User: What surface does this minibinder cover on its target, a J517_1871 family lipoprotein from Acinetobacter baumannii?

Target: TTTDLSGFWTGNNGPYGVTYSFNKDGTGLMCSSWNGKDSLEKLKIHGDEIILQSGLKQTIKSKTETKLELNVKYYGGGSYQYSPDPKLINASPYCEKALRN

Starting binder: QSLEEQLIEIANKSPKLKDSAEYVRSQLKEIIKNEKTATEEDIDKKRDSLNWRAIMLEPQKDKYSPKDRKLMKKLIKIIMKIFKFLKKIKASN

Predicted complex (target, then binder):
Amino acid sequence: TTTDLSGFWTGNNGPYGVTYSFNKDGTGLMCSSWNGKDSLEKLKIHGDEIILQSGLKQTIKSKTETKLELNVKYYGGGSYQYSPDPKLINASPYCEKALRN
Amino acid sequence: QSLEEQLIEIANKSPKLKDSAEYVRSQLKEIIKNEKTATEEDIDKKRDSLNWRAIMLEPQKDKYSPKDRKLMKKLIKIIMKIFKFLKKIKASN
């Protein structure tokens, strides 16, 4: 694809606030936070896959300037949507702090 | 033993899993309450939400005691049963 993902993208995966940080070189971070259950993982993008340091794989289903849609196949499967959040306004408090530092 | 009773039991037995079990229980109650009126979108959103709950339990498995890991696996099995129920509702409209 030709869409540049670099920057911050925020959405909600159930009760979790989830924010991705993508670097131009294909590396980045995923932050997931809910009620003290916080996670910050390194990631890399390879083709249409996002691979977390834990080994979790997510597939980029679609990406535009305003929307990122990721699929996972684990368990019952899921589809999750994220929007650009360059100022981290929609990020959870934990993720805003973790991703600014 | 009903799924709700099993979720209450997990919440009582495991401080680490309490919030997760309570969340799954709250979602199950909403699914049952709205069973006849749920749209396909409503059902898909419930599946996606519960699925992320299951996924987020996996990375922390090394931090769980043997007791908590057993309860975590039970919680994931309950979530999978809820997925079967959601598929049934989706088929019925």

Expert: It covers a face of strands bearing the target's Tyr16, Trp34 and Tyr80, plus a loop running from Tyr74 to Gly77. Binder helix 3 supplies most contacts, flanked by helices 2 and 4. All structures and outcomes here are predicted, not measured. Each design is compared with its parent, the best design so far.

User: What does Phe83→Ala do?

Expert: It is expected to hurt badly. In the parent, this helix 4 ring rests against the target's Tyr75 and Gly76. Alanine probably leaves that loop poorly supported, though the design has no reliable bound model.

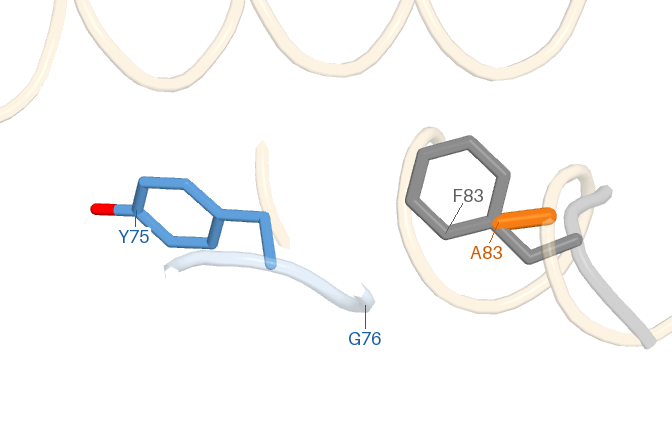
Phe83→Ala near target Tyr75 and Gly76, with the old side chain gray, the new one orange and target residues blue. Dashes in these pictures mark polar contacts in a single prediction; the text counts only contacts that most of the models share.

User: And Ala54→Gln with Met80→Ile?

Expert: Predicted affinity is far lower. Both original residues, on helices 3 and 4 respectively, touch the target's Tyr75. The fit around that ring may be disturbed, but the binder's placement becomes uncertain and neither swap can be singled out.

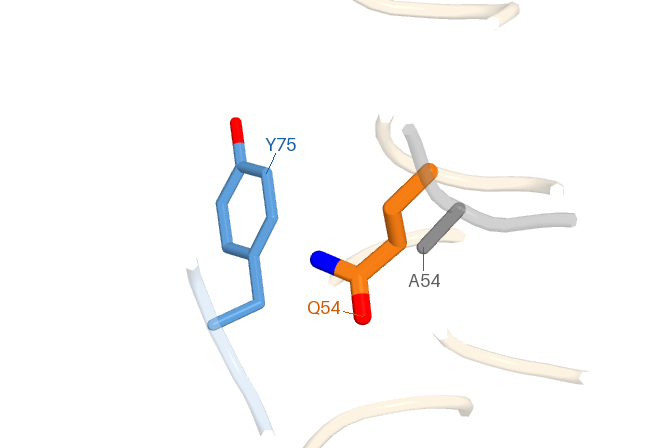
Ala54→Gln beside target Tyr75.

User: How about Asn51→Tyr?

Expert: The calculation strongly disfavors it. From helix 3, asparagine hydrogen-bonds to the target's backbone at Tyr74, Gly76 and Gly77. A bulky ring presumably cannot reproduce that compact polar fit, and no convincing complex emerges.

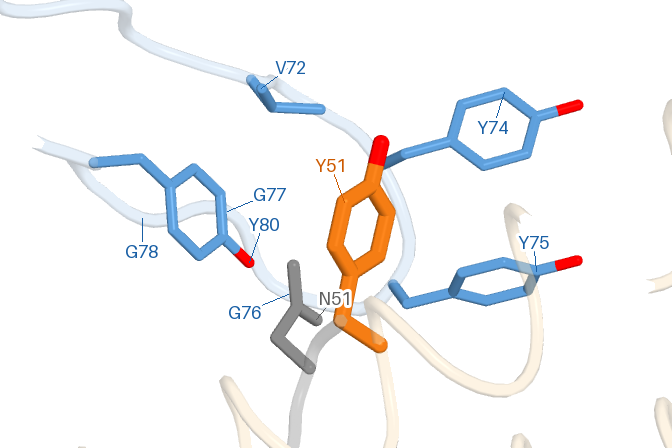
Asn51→Tyr along the target's Tyr74 to Gly78.

User: What about Asn51→Gln with Met80→Gln?

Expert: This design is predicted to bind much worse. Glutamine keeps the amide at 51 but may overshoot the target's loop backbone, while at 80 it makes a neighbor of target Tyr75 polar. Either could matter, and the new contacts are too uncertain to read.

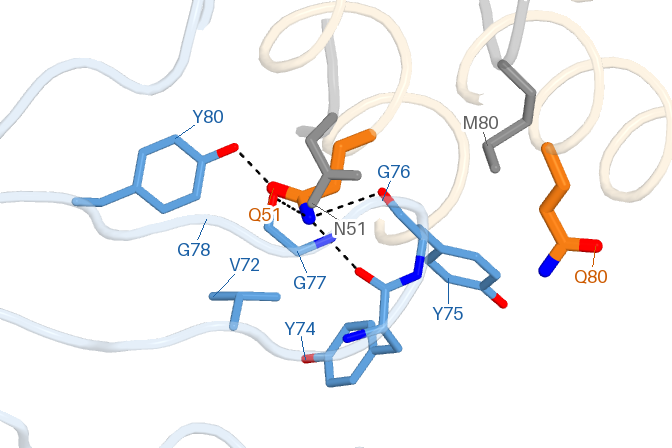
Asn51→Gln and Met80→Gln around the target's Tyr74 to Gly78.

User: And Ala54→Leu with Glu58→Asp?

Expert: The pair is computed to be very unfavorable. In the parent's helix 3, alanine touches the target's Tyr75 and glutamate hydrogen-bonds to it. Leucine may crowd the ring or aspartate may fall short, but no dependable structure settles it.

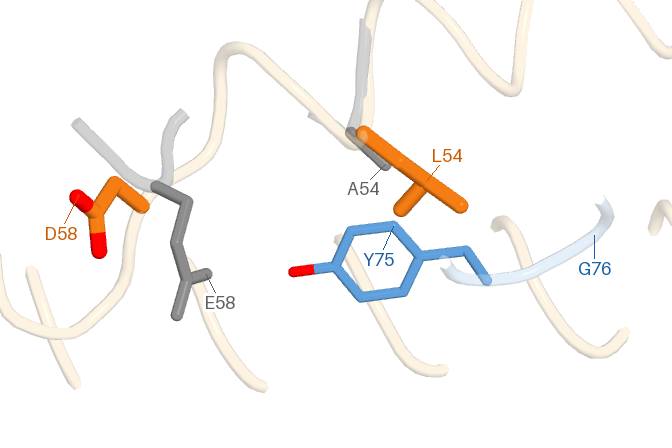
Ala54→Leu and Glu58→Asp overlaid on the parent's pose, near target Tyr75 and Gly76.

User: What happens with Met56→Phe?

Expert: Predicted affinity drops sharply. The flexible helix 3 methionine lies against the target's Tyr16, where a rigid ring may not fit. The altered binder cannot be placed with confidence.

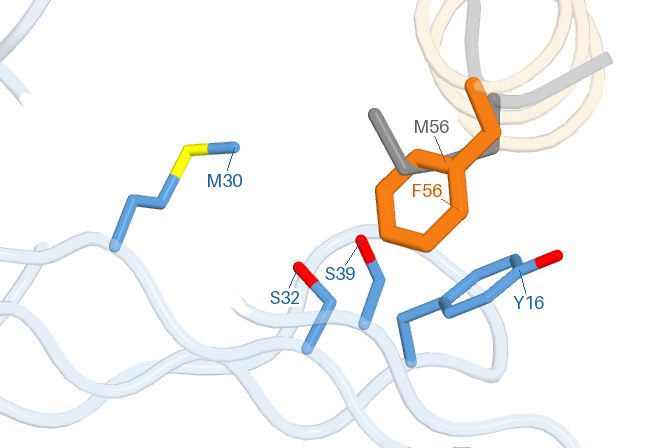
Met56→Phe near target Tyr16, Met30, Ser32 and Ser39.

User: And Met80→Phe?

Expert: It is expected to hurt. Phenylalanine touches the target's Tyr75 as methionine does, while binder Ile76 loses that ring and binder Arg47 meets target Gly76. These shifts do not clearly explain the decline.

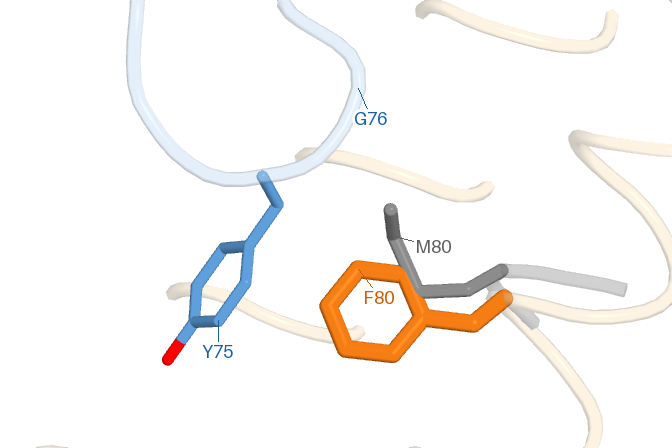
Met80→Phe beside target Tyr75 and Gly76.

User: What does Pro59→Leu do?

Expert: It is predicted to bind far better, and this design becomes the parent. Proline only grazes the target's Glu41, whereas leucine settles against it, and binder Arg47 gains contact with target Gly76. Leucine also restores a backbone NH, which may steady helix 3.

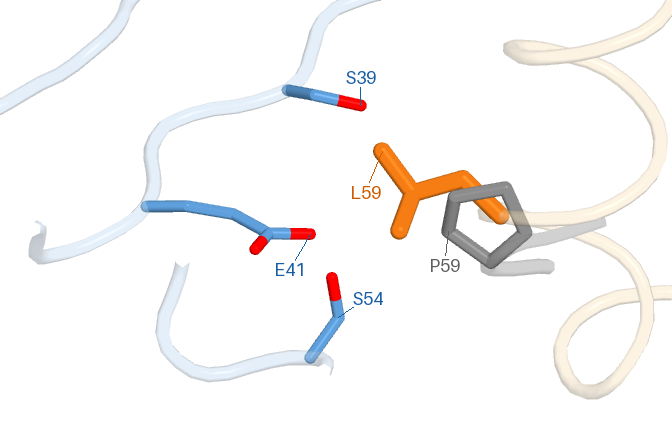
Pro59→Leu near target Ser39, Glu41 and Ser54.

User: How does Phe83→Val fare?

Expert: It is strongly disfavored by the calculation. Valine loses the target's Tyr75 and hardly reaches its Gly76. Binder Arg47 also lets go of target Gly76 and Gly77, although binder Met56 gains target Ser32. Like alanine, valine seems too small to support the loop.

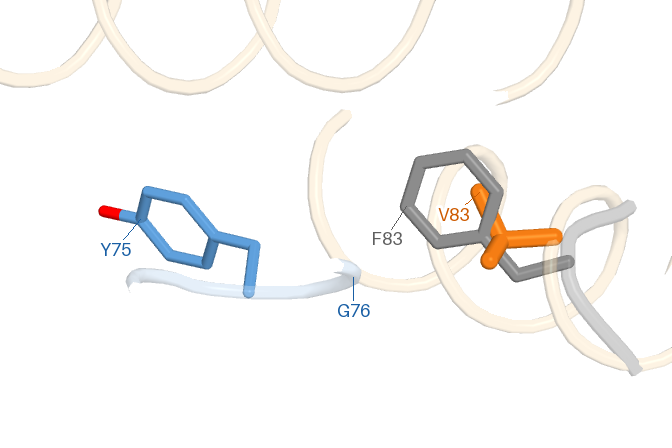
Phe83→Val beside target Tyr75 and Gly76.

User: And Tyr23→Trp with Asp48→Ser?

Expert: Together they are expected to help, and both enter the parent. On helix 2, the larger ring keeps the target's Pro15 and Trp34 and adds its Gly14. On helix 3, serine retains the hydrogen bonds to target Ser79 and Tyr80 but loses Gly78. Binder Arg47 gains a bond to the backbone of target Gly76, while binder Trp52 loses its backbone bond to target Tyr80. Broader packing or the removed charge could be responsible.

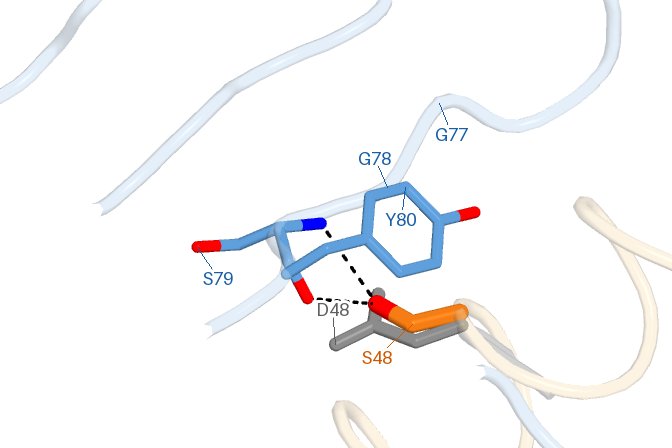
Asp48→Ser along the target's Gly77 to Tyr80.

User: What about Arg47→Gln with Asn51→Arg?

Expert: Predicted affinity is much lower. Position 47, on helix 3, gives up its bonds to the backbone of target Gly76 and Gly77. Arginine at 51 keeps a bond to target Gly77 but trades those to Tyr74 and Gly76 for Tyr75 and Tyr80. Binder Asp19 and Ser48 also lose contacts, suggesting a wider disturbance.

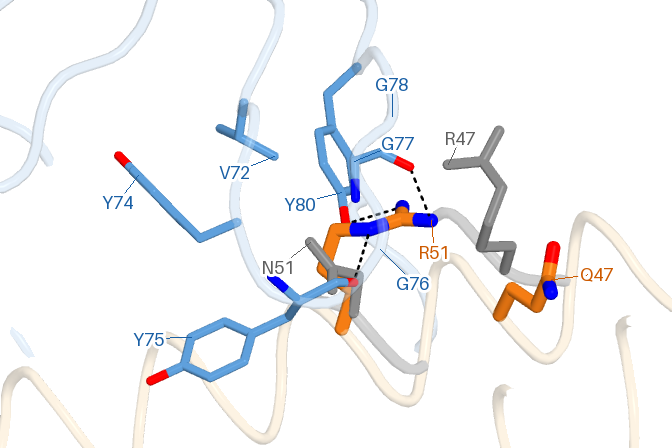
Arg47→Gln and Asn51→Arg near the target's Tyr74 to Gly78 and Tyr80.

User: And Arg47→Ala by itself?

Expert: It is computed to be highly unfavorable. Alanine cannot make the bonds to target Gly76 and Gly77, and merely brushes the latter. Binder Asn51 also packs less against the loop, though it gains a bond to target Tyr80. Arginine's long reach to the backbone appears important.

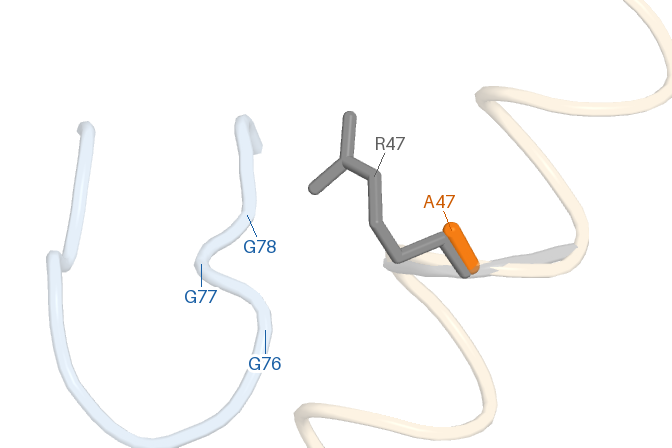
Arg47→Ala near target Gly76, Gly77 and Gly78.

User: What does Trp52→Phe do?

Expert: The design is predicted to bind worse. This helix 3 position still touches the target's Asn13, Tyr16, Val18, Met30 and Tyr80, and regains its backbone bond to that last residue. But phenylalanine lacks the ring NH that bonds to target Ser32, a likely source of the loss.

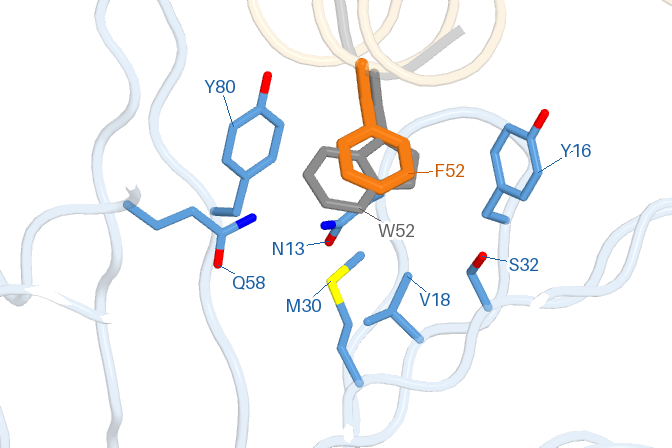
Trp52→Phe among target Tyr16, Val18, Met30, Ser32 and Tyr80.

User: How about Lys16→Leu?

Expert: Predicted affinity is about the same, so lysine stays. Either residue on helix 2 only skims the target's Lys37. Contacts gained elsewhere, including a bond from binder Gln60 to target Ser39, bring no clear benefit.

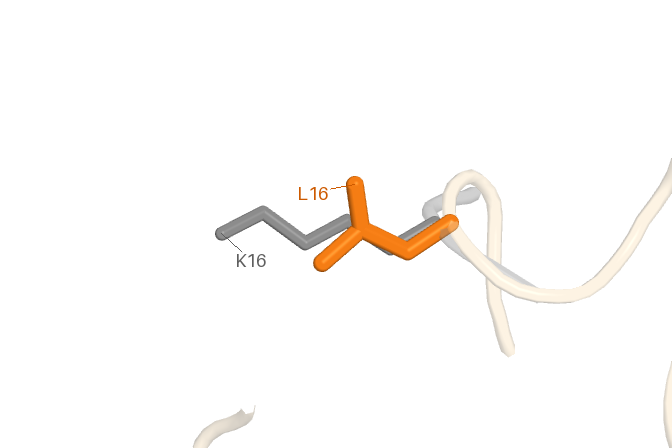
Lys16→Leu, with no target residue close enough to draw.

User: And Arg53→Met?

Expert: The calculation favors it, and it joins the parent. This helix 3 position loses a hydrogen bond to the target's Tyr16 but still lies against Tyr16 and Trp34, now adding Pro15. A nonpolar chain plausibly suits those rings. Elsewhere, target Lys37 trades its salt bridge with binder Asp19 for a bond to the backbone of binder Lys16, and binder Glu58 loses its bond to target Tyr75.

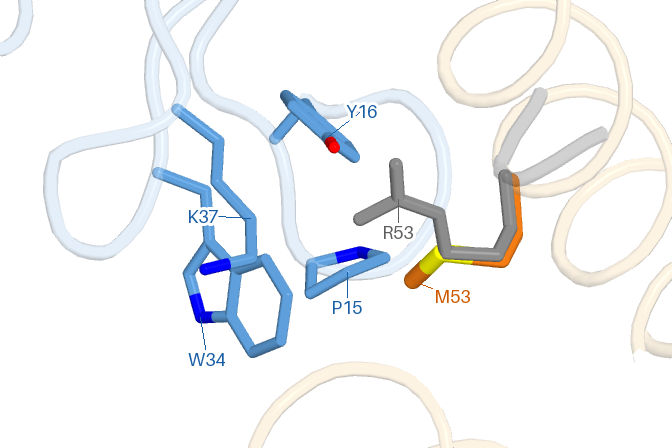
Arg53→Met near target Pro15, Tyr16, Trp34 and Lys37.

User: What happens with Ile76→Leu?

Expert: It is computed to be roughly neutral and is not kept. Isoleucine on helix 4 touches the target's Tyr75, while leucine finds no lasting partner, so that contact looks dispensable.

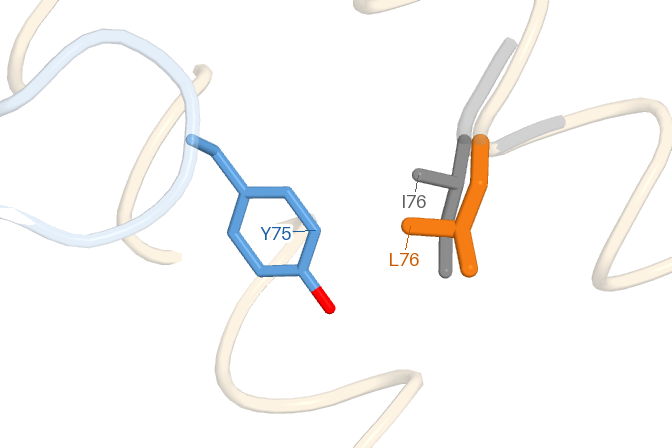
Ile76→Leu beside target Tyr75.

User: What about Met80→Phe on this parent?

Expert: Here it is expected to make little difference, and methionine stays. Phenylalanine again touches target Tyr75 as binder Ile76 loses it. Binder Ile55 shifts from target Tyr74 to Leu56, and binder Asn51 loses its bond to target Gly77. The swap's cost apparently depends on the parent, for reasons the contacts leave unclear.

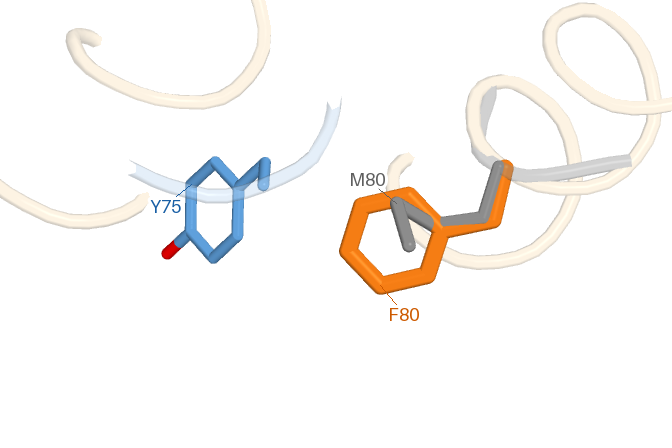
Met80→Phe beside target Tyr75.

User: And Asp19→Asn with Asn51→Glu?

Expert: This pair is predicted to bind far worse. Position 19, on helix 2, loses its hydrogen bond to the target's Asn35. Glutamate at 51 bonds to target Gly77, Gly78 and Tyr80, abandoning Tyr74 and Gly76. A carboxylate cannot donate hydrogen bonds as an amide does, which may matter, but neither swap is isolated.

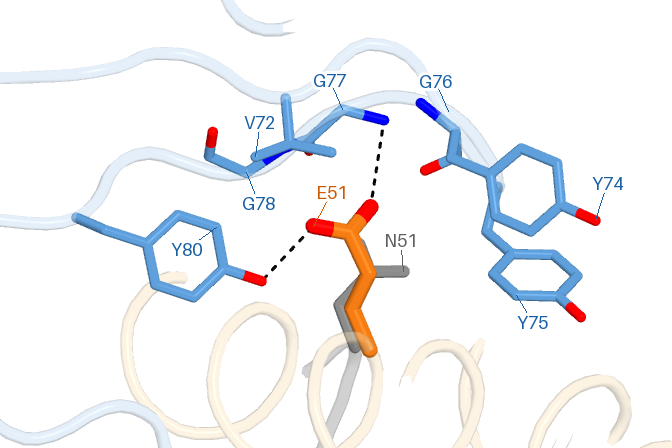
Asn51→Glu near the target's Tyr74 to Gly78 and Tyr80.

User: What does Ile55→Glu do?

Expert: Predicted affinity hardly moves, so the parent stands. Isoleucine on helix 3 touches the target's Val72, Tyr74 and Tyr75, and glutamate keeps only Tyr75. New bonds from binder Asn51 to target Tyr75 and Tyr80 may compensate.

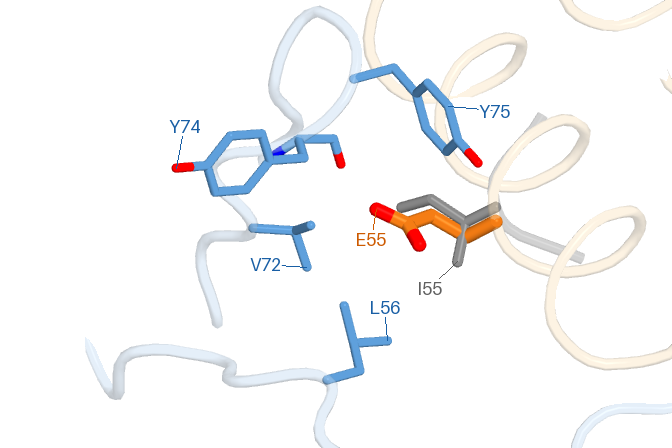
Ile55→Glu near target Leu56, Val72, Tyr74 and Tyr75.

User: Which design is best overall?

Expert: It is the one carrying Pro59→Leu, Tyr23→Trp, Asp48→Ser and Arg53→Met. It is predicted to bind far better than the start, with a confidently modelled interface.

Final binder: QSLEEQLIEIANKSPKLKDSAEWVRSQLKEIIKNEKTATEEDIDKKRSSLNWMAIMLELQKDKYSPKDRKLMKKLIKIIMKIFKFLKKIKASN

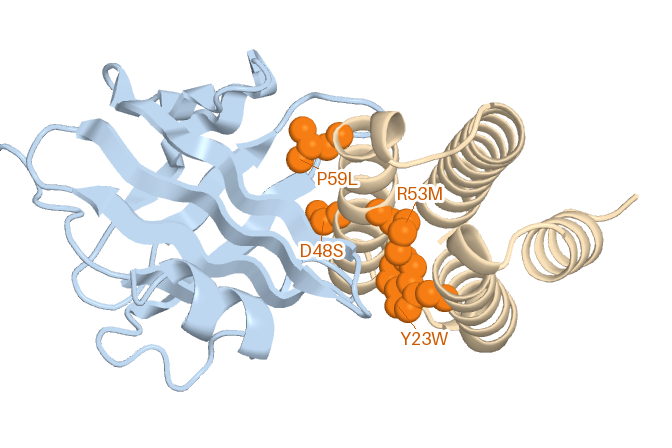
The final complex, with the target pale blue, the binder pale orange and side chains that differ from the start as orange spheres.

User: What does this target want from a binder?

Expert: At the target's Tyr74 to Gly77 loop, the predictions favor hydrogen-bond donors of suitable reach, binder Arg47 and Asn51, backed by a large ring at binder position 83. Over the strands, they favor binder Trp52, which combines broad packing with a hydrogen bond, and nonpolar Met53, Met56 and Leu59. Binder Trp23 and Ser48 are favored as a pair.

The predictions argue against shrinking binder positions 47 or 83, or putting phenylalanine at 52 or 56. Every design replacing binder Asn51 or enlarging Ala54 is strongly disfavored, though most carry a second swap. Binder positions 16, 55 and 76 look more forgiving, each tolerating the one swap tried there.